Editing a nanobody against a DUF5655 domain-containing protein

The target is a DUF5655 domain-containing protein from Nitrososphaerota, possibly a single domain of it: MNRSYDDFMKEANPKVQPLMDSLRKFCFSLGSNVIEDVRMHRVVFCKSFAFRWFVDVEPQNDSVLLKIQKNRKETQTVQLGLDQDLDKTQALIREAYSSIH

The starting nanobody, numbered sequentially along its chain, is: EVQLQASGGGFVQPGGSLRLSCAASGATSSNYVMGWFRQAPGKEREFVSAIIVGGGDTHYYADSVKGRFTISRDNSKNTVYLQMNSLRAEDTATYYCAWFDRDDDDDGFRYWGQGTQVTVSS

A model of the two together, with the target as the first chain:
Amino acid sequence: MNRSYDDFMKEANPKVQPLMDSLRKFCFSLGSNVIEDVRMHRVVFCKSFAFRWFVDVEPQNDSVLLKIQKNRKETQTVQLGLDQDLDKTQALIREAYSSIH
Amino acid sequence: EVQLQASGGGFVQPGGSLRLSCAASGATSSNYVMGWFRQAPGKEREFVSAIIVGGGDTHYYADSVKGRFTISRDNSKNTVYLQMNSLRAEDTATYYCAWFDRDDDDDGFRYWGQGTQVTVSS
């Protein structure tokens, strides 16, 4: 079995775990068709029917770096601090999710 | 450039079994996703199963095939298999394999095989 999210997070700074967990929970709340792909240094969330990613989440030492798909050719990069309000970021992720057909 | 060859289709009666193979050539990544899709005449192509490869394997199945189909790979080859058991008439379709490199920024499955026909009929 591929690396689990829990095993992946053992190598990340514990400070970012609440933020990573919150982003993960939000991504799964978008739909039953959400797939988590845990890679070497980041977690990628995709729509299962086509395996098209909508957000790429990389824990850093005291922040989380997100790449959010704007369209097939363009991504938006967002760096989140540990106590940053997530409303705008969640709206961007939801838009990316909704734009994939 | 990755090229995919799907094979193993055929005619089978309801309740029967078939094993599909998809061989990839030109692939240089050990971190990839390989999947099976199917399309019946007049219908949209639908997801069947996928395997996420990299350090270990993760398997996904469409609800309509869970418990009947099993995706697997040969550890020594770039070949993925779909074991299809308890086949039903509604499984009749052209089955396509697809592949993408997990380390690329590509959007979805980039490479597709030409497909293999599965016909389930009494």
């Amino acid at each position: 079995m591929n690396r689990s999210y829990d095993d992946f997070m053992k190598e990340a700074n514990p400070k970012v775990q609440p933020l990573m967990d919150s982003l993960r929970k939000f991504c799964f709340s978008l739909g039953s068709n959400v797939i988590e792909d845990v890679r070497m240094h980041r977690v990628v969330f995709c729509k299962s029917f086509a395996f098209r990613w909508f957000v790429d989440v990389e824990p850093q030492n005291d922040s989380v770096l997100l790449k959010i798909q704007k369209n097939r050719k363009e991504t938006q990069t967002v760096q989140l601090g540990l106590d940053q309000d997530l409303d705008k970021t969640q709206a961007l992720i939801r838009e990316a999710y909704s734009s994939i057909h | 450039e990755v090229q995919l060859q799907a094979s193993g289709g055929g005619f089978v009666q309801p309740g029967g079994s078939l094993r599909l193979s998809c061989a990839a050539s030109g692939a240089t990544s050990s971190n990839y996703v390989m999947g099976w899709f199917r399309q019946a005449p007049g219908k949209e192509r639908e997801f069947v199963s996928a395997i996420i490869v990299g350090g270990g394997d993760t398997h996904y199945y469409a609800d309509s095939v869970k418990g009947r189909f099993t995706i697997s790979r040969d550890n020594s080859k770039n070949t993925v298999y779909l074991q299809m058991n308890s086949l039903r008439a509604e499984d009749t379709a052209t089955y396509y394999c697809a592949w993408f490199d997990r380390d690329d920024d590509d959007d979805g499955f980039r490479y597709w095989g030409q497909g293999t026909q599965v016909t389930v009929s009494s």

All structures and binding effects here are computed predictions, not measurements.

1. The thing to know about p.Ile52His/p.Asp57Thr/p.Gly108Trp is that it is predicted to weaken the interaction relative to the starting design, our first reference. In CDR2, Ile52 rests against target Phe51 and hydrogen-bonds through its backbone to target Asn2, which Asp57 grazes. Gly108 in CDR3 skims target Ala50, Phe51 and Arg52. The variant cannot be placed reliably on the target, and no single edit can be blamed. The reference stays.

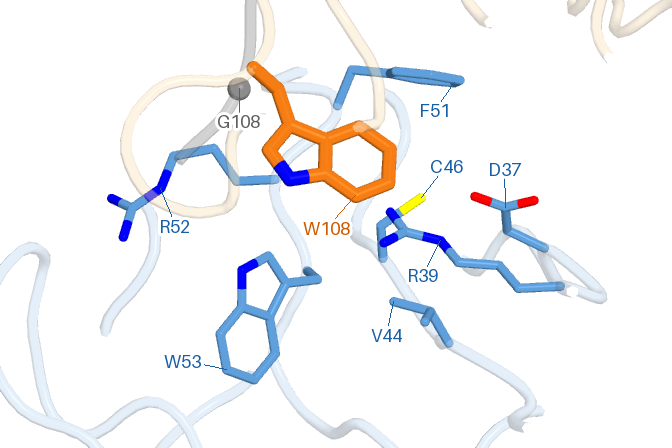
Close-up of p.Gly108Trp with target Phe51, Arg52 and Trp53, showing the old side chain in gray, the new one in orange and target residues in blue. Dashes in these pictures mark polar contacts in a single prediction; some don't hold up in repeat predictions, and the text doesn't count them.

2. Put simply, p.Gly55Val is predicted to make this binder stick far more tightly. Gly55 in CDR2 only brushes target Asn2, whereas valine forms a backbone hydrogen bond to it. In the framework, Tyr60 trades target Ile35 for Phe49, and Phe47 leaves target Phe51. Replacing flexible glycine may steady the loop beside the target's N-terminus. This variant becomes the reference.

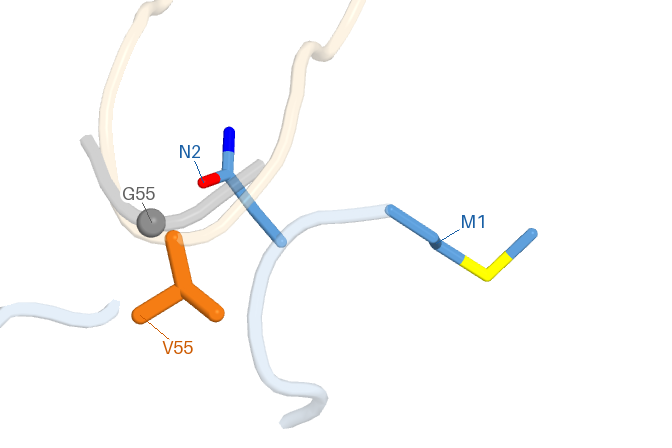
Close-up of p.Gly55Val with target Met1 and Asn2.

3. For p.Gly56Arg/p.Asp57Ser/p.Phe100Arg, the prediction is a far worse binder. In the reference, the Gly56 backbone bonds to target Asn2, Asp57 grazes target Met1 and Asn2, and Phe100 in CDR3 lies against target Phe51. No trustworthy binding arrangement emerges for the variant. Added positive charge may suit this arginine-rich site poorly, though the edits cannot be separated. None is kept.

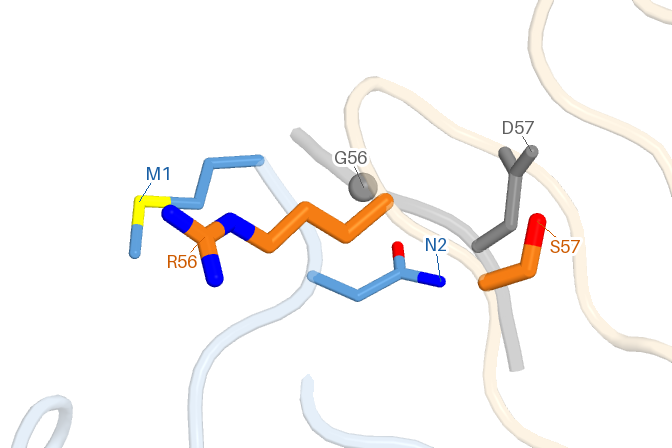
Close-up of p.Gly56Arg/p.Asp57Ser with target Met1 and Asn2.

4. The thing to know about p.Val33Ile/p.Phe100Leu/p.Gly108Asp is that it strengthens the modeled interaction. The binder shifts on the target. In CDR1, Ile33 keeps valine's contact with target Phe51 and also reaches target Trp53. Leu100 gives up target Phe51 and only skims Arg39 and Trp53, while position 108 exchanges a backbone hydrogen bond with target Phe51 for contact with Trp53.

Elsewhere, binder Phe47 gains target Ala50 and Phe51, Tyr60 returns to target Ile35, and Ile52 and Arg102 lose backbone hydrogen bonds. A better fit around the target's aromatic rings may explain the gain, but the credit belongs to the set. All three edits enter the reference.

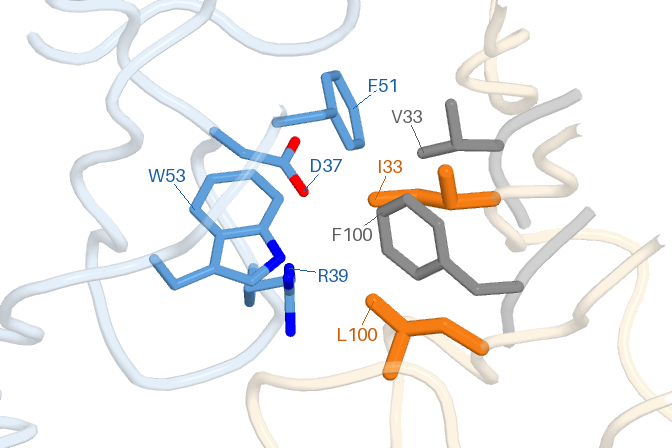
Close-up of p.Val33Ile/p.Phe100Leu with target Asp37, Arg39, Phe51 and Trp53.

5. Put simply, p.Asp108Glu is expected to make the binder stick less tightly. Asp108 sits against target Trp53, but the longer glutamate only grazes Arg52, Trp53 and Gln69. Binder Leu100 and Phe109 gain contact with Trp53, while Asp107 loses its backbone bond to that residue and its contact with target Val44. With the charge unchanged, length is the likely problem. Asp108 stays.

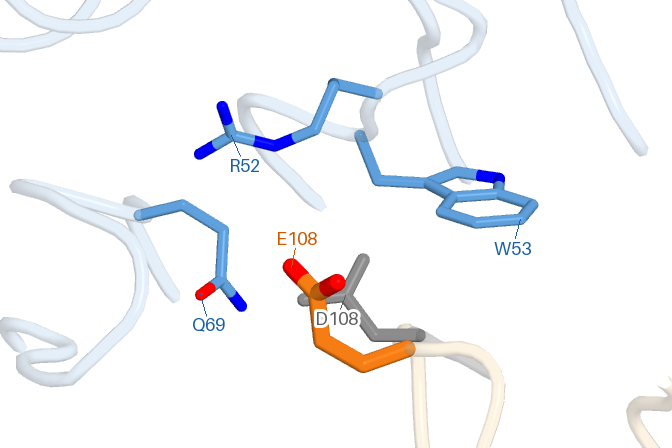
Close-up of p.Asp108Glu with target Arg52, Trp53 and Gln69.

6. With p.Ala50Arg, we have a predicted binder that is far worse. The small CDR2 alanine nestles against target Phe51, and with arginine the complex cannot be modeled with confidence. There is probably no room for a long, charged side chain beside that ring. The reference keeps alanine.

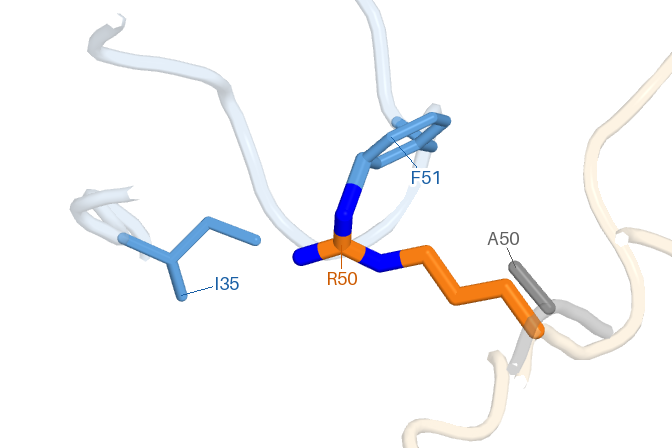
Close-up of p.Ala50Arg with target Ile35 and Phe51.

7. The thing to know about p.Asp104Ser is that it is predicted to strengthen the interaction. Both residues at this CDR3 position bond to target Arg42 through the backbone, and binder Asp107 loses a backbone bond to target Trp53, so the contacts do not explain the gain. A small, neutral residue may ease repulsion within this run of aspartates. Ser104 is carried forward in the new reference.

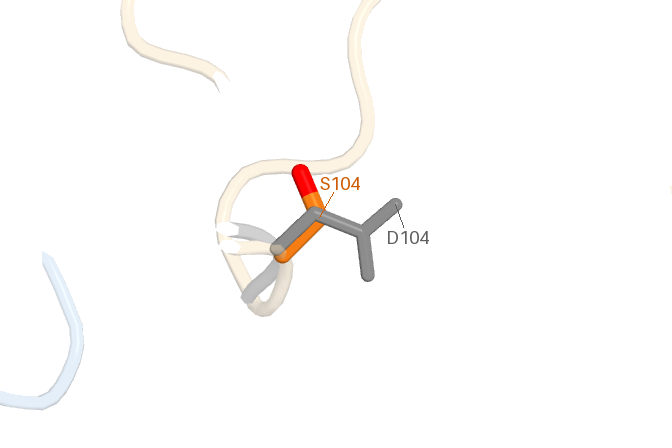
Close-up of p.Asp104Ser, with no target residue near enough to draw.

8. Put simply, p.Ser104Arg makes the modeled binder stick far less tightly. The backbone bond to target Arg42 survives. Binder Asp105 even gains a salt bridge to Arg42, and Phe47 and Asp107 add contacts, although Ile33 loses target Trp53. These changes hardly account for so large a drop; a long, charged side chain may disturb the loop. Serine stays.

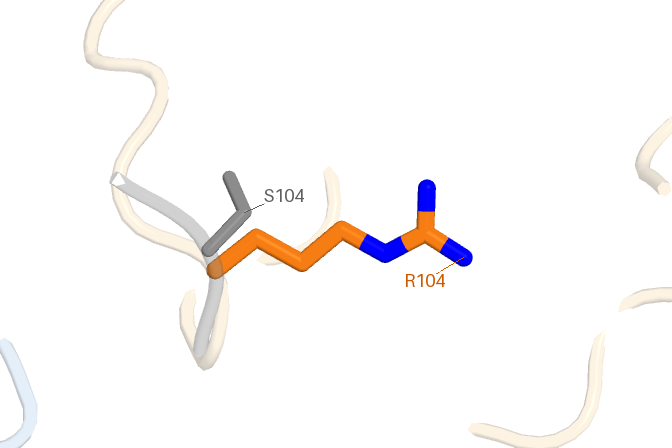
Close-up of p.Ser104Arg, with no target residue near enough to draw.

9. The edit p.Asp106Ala probably gives a worse binder, according to the prediction. Alanine keeps this CDR3 position's backbone hydrogen bonds to target Arg39 and Arg42, so no lost contact explains the result. Aspartate may help through general attraction to those arginines, or by shaping the loop. The reference is unchanged.

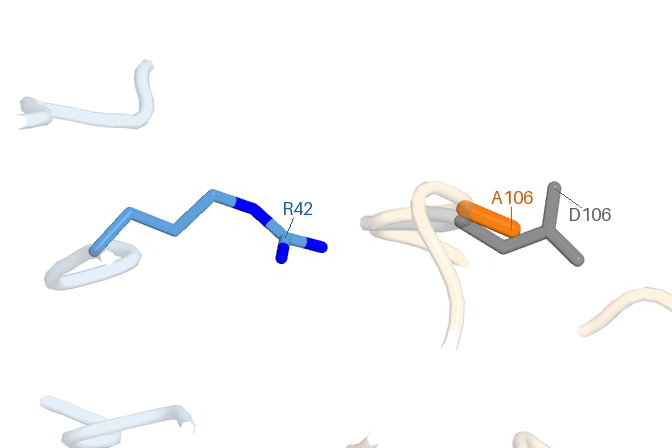
Close-up of p.Asp106Ala with target Arg42.

10. The thing to know about p.Asp106Val is that it weakens the computed interaction. Here the backbone bonds to target Arg39 and Arg42 fade to glancing contact, though binder Asp107 regains its bond to target Trp53. Branched valine may distort the backbone, but alanine keeps the bonds and also loses ground, which points to the missing carboxylate. Asp106 stays.

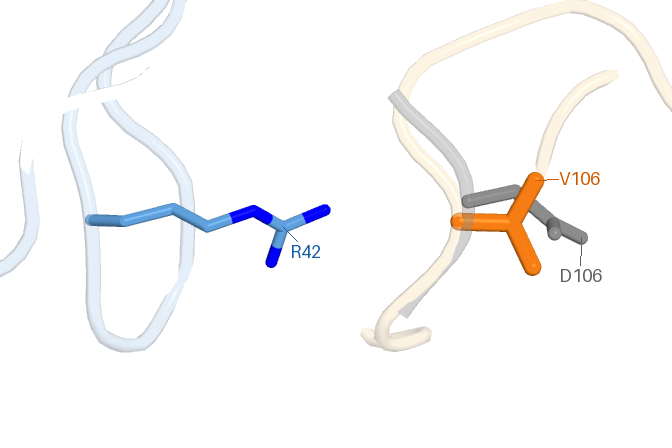
Close-up of p.Asp106Val with target Arg42.

11. Put simply, p.Ile52Val/p.Ser104Tyr/p.Asp105Gln is predicted to loosen the binder's hold. Ile52 presses against target Asp37 and Trp53, while the shorter valine merely brushes Asp37 and Phe51. Tyr104 and Gln105 keep the backbone bonds to target Arg42, and binder Asp107 gains contact with target Trp53. Looser packing, bulk at 104 or lost charge at 105 could each contribute. The set is dropped.

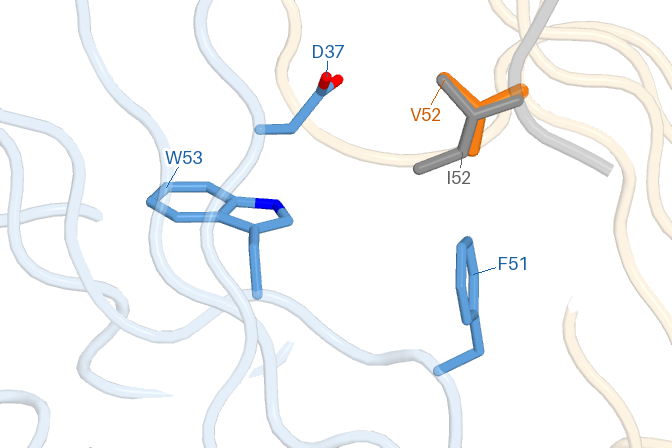
Close-up of p.Ile52Val with target Asp37, Phe51 and Trp53.

12. For p.Asp107Tyr, the expected result is a far worse binder. Asp107 in CDR3 forms a salt bridge with target Arg42 and a backbone bond to target Arg39. It also lies against target Val44 and Asp56, despite sharing the latter's charge. Tyrosine gives up all of this and contacts only target Gln69, suggesting that the ring cannot replace a compact, charged anchor. Aspartate is retained.

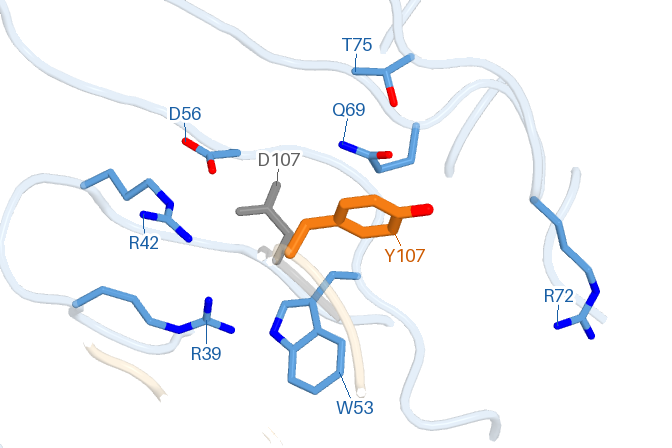
Close-up of p.Asp107Tyr with target Arg39, Arg42, Asp56 and Gln69.

13. The thing to know about p.Val55Leu is that it leaves the predicted interaction about the same. In the current reference, binder Val55 only skims target Met1 and Asn2. Leucine settles against Met1 with no clear benefit, so having an aliphatic residue in place of glycine may matter more than its exact size. Valine stays.

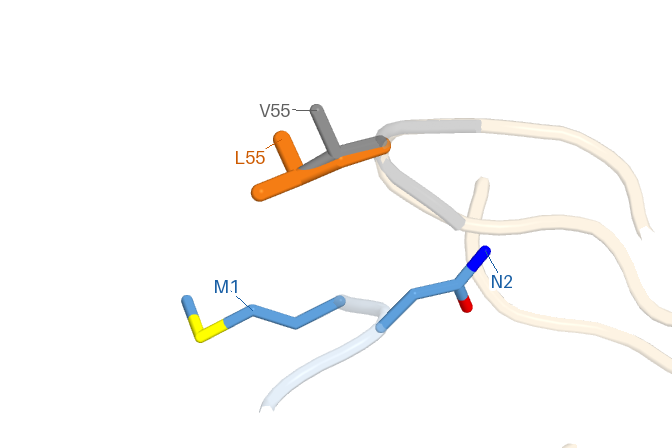
Close-up of p.Val55Leu with target Met1 and Asn2.

14. Put simply, p.Asn31Tyr is expected to make the binder stick less tightly. Asn31 in CDR1 has no lasting contact with the target. Tyrosine just reaches target Arg3, and binder Ile52 gains contact with target Phe51. Neither change explains the loss, and the edit is not kept.

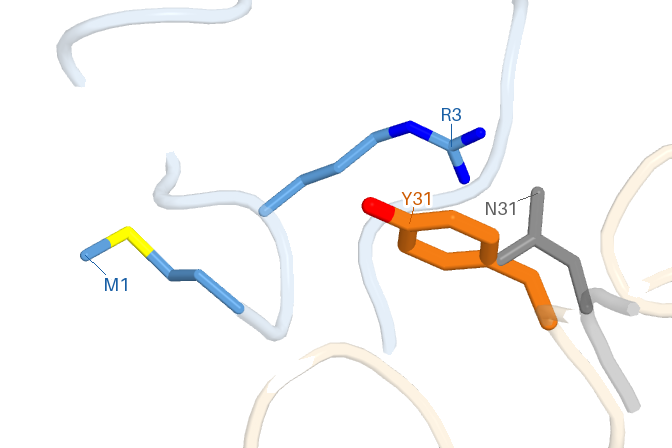
Close-up of p.Asn31Tyr with target Met1 and Arg3.

15. As for p.Leu100Val, the prediction is a roughly neutral change. Leu100 only grazes target Arg39, and valine makes no consistent target contact. In this binding arrangement, the position seems to contribute little directly, so shortening it costs little. The reference keeps leucine.

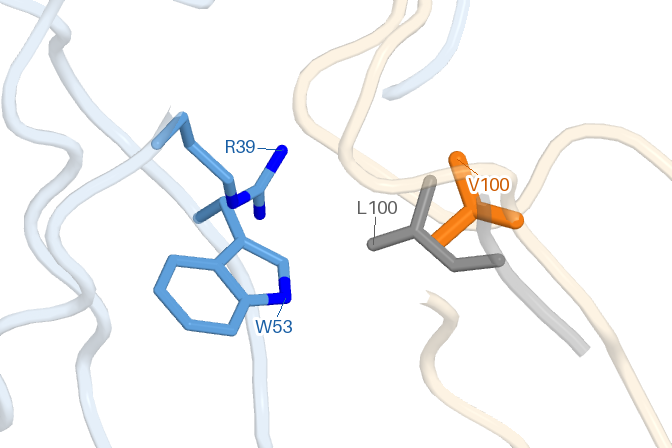
Close-up of p.Leu100Val with target Arg39 and Trp53.

16. The thing to know about p.Ser104Glu is that it greatly weakens the modeled interaction. The backbone bond to target Arg42 persists and binder Asp107 regains its bond to target Trp53, so the contacts again offer no explanation. Since aspartate, arginine and glutamate all fare worse than serine, the loop probably prefers something small and uncharged here. Ser104 remains.

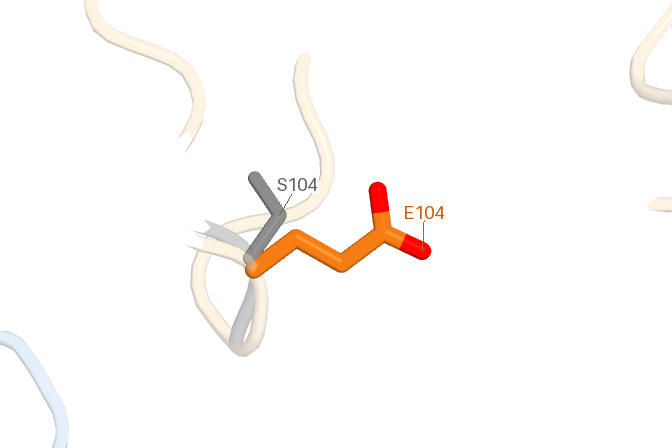
Close-up of p.Ser104Glu, with no target residue near enough to draw.

17. Put simply, p.Val53Tyr is predicted to reduce the binder's grip. At this CDR2 position, valine and tyrosine alike only brush target Asn2, while binder Asp107 gains contact with target Trp53. The ring finds no new partner, and the contacts leave the loss unexplained. The edit is set aside.

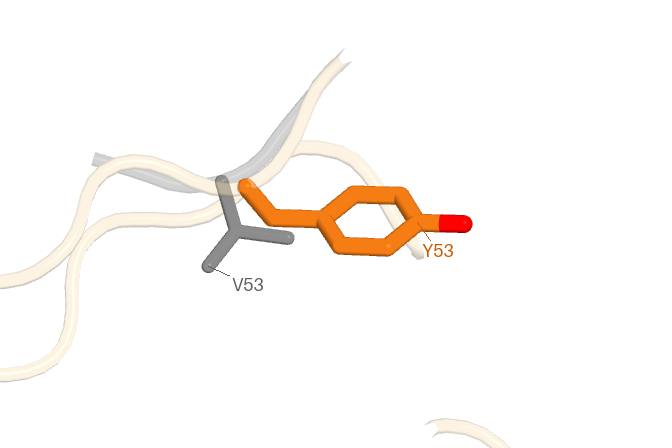
Close-up of p.Val53Tyr, with no target residue near enough to draw.

18. With p.Asp107Leu, the prediction is a worse binder. Leucine fits against a broad patch of the target: Val44, Trp53, Phe54, Val55, Asp56, Lys67 and Gln69. However, the salt bridge to target Arg42 and the backbone bond to Arg39 disappear, and binder Asp105 loses its own bond to Arg42. Packing may explain why leucine costs less than tyrosine, but it apparently cannot replace the polar network. Asp107 stays.

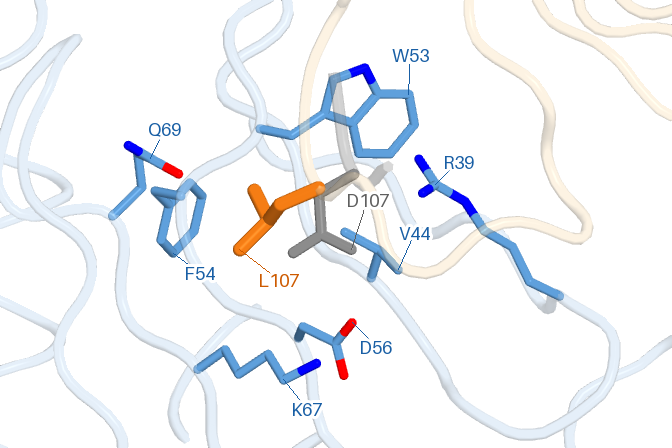
Close-up of p.Asp107Leu with target Val44, Trp53, Phe54, Asp56, Lys67 and Gln69.

The best design is variant 7, which carries p.Val33Ile/p.Gly55Val/p.Phe100Leu/p.Asp104Ser/p.Gly108Asp. Its interface is modeled with confidence, and it is predicted to bind far better than the starting design.

Its sequence is: EVQLQASGGGFVQPGGSLRLSCAASGATSSNYIMGWFRQAPGKEREFVSAIIVGVGDTHYYADSVKGRFTISRDNSKNTVYLQMNSLRAEDTATYYCAWLDRDSDDDDFRYWGQGTQVTVSS

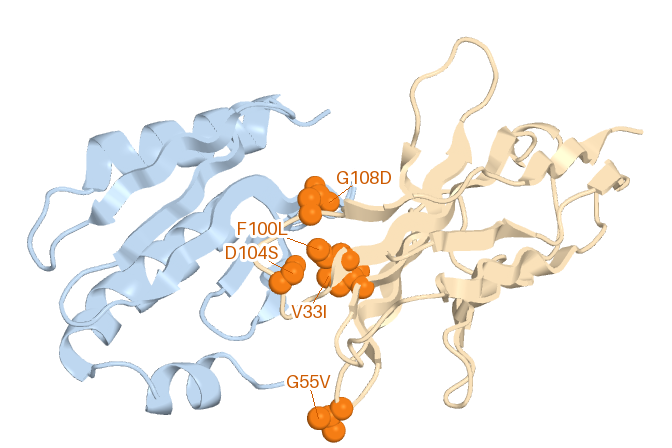
The whole final complex, with the target in pale blue, the binder in pale orange and side chains that differ from the start as orange spheres.

The predictions favor a binder that covers the target's aromatic patch with closely fitting, mostly nonpolar side chains. Binder Ile33, Phe47, Ala50, Tyr60 and Phe109 surround target Phe51, while Ile33, Ile52 and the short Asp108 meet target Trp53. Position 50 appears to need a small residue. Valine and leucine serve about equally at 55, near the target's N-terminus, and at 100.

They also favor an acidic CDR3 along the target's Arg39–Arg42 loop. The backbone of binder residues 104 to 107 supplies hydrogen bonds, Asp107 pairs with target Arg42, and Asp106 is preferred to alanine or valine. Binder Arg102 forms a salt bridge with target Asp37, though it is never edited. More negative charge is not always better, since position 104 does best with neutral serine.

The changes to avoid, on these predictions, are arginine at binder position 50, charged side chains at 104, nonpolar or aromatic replacements for the aspartates at 106 and 107, a longer acid at 108, and tyrosine at the peripheral positions 31 and 53.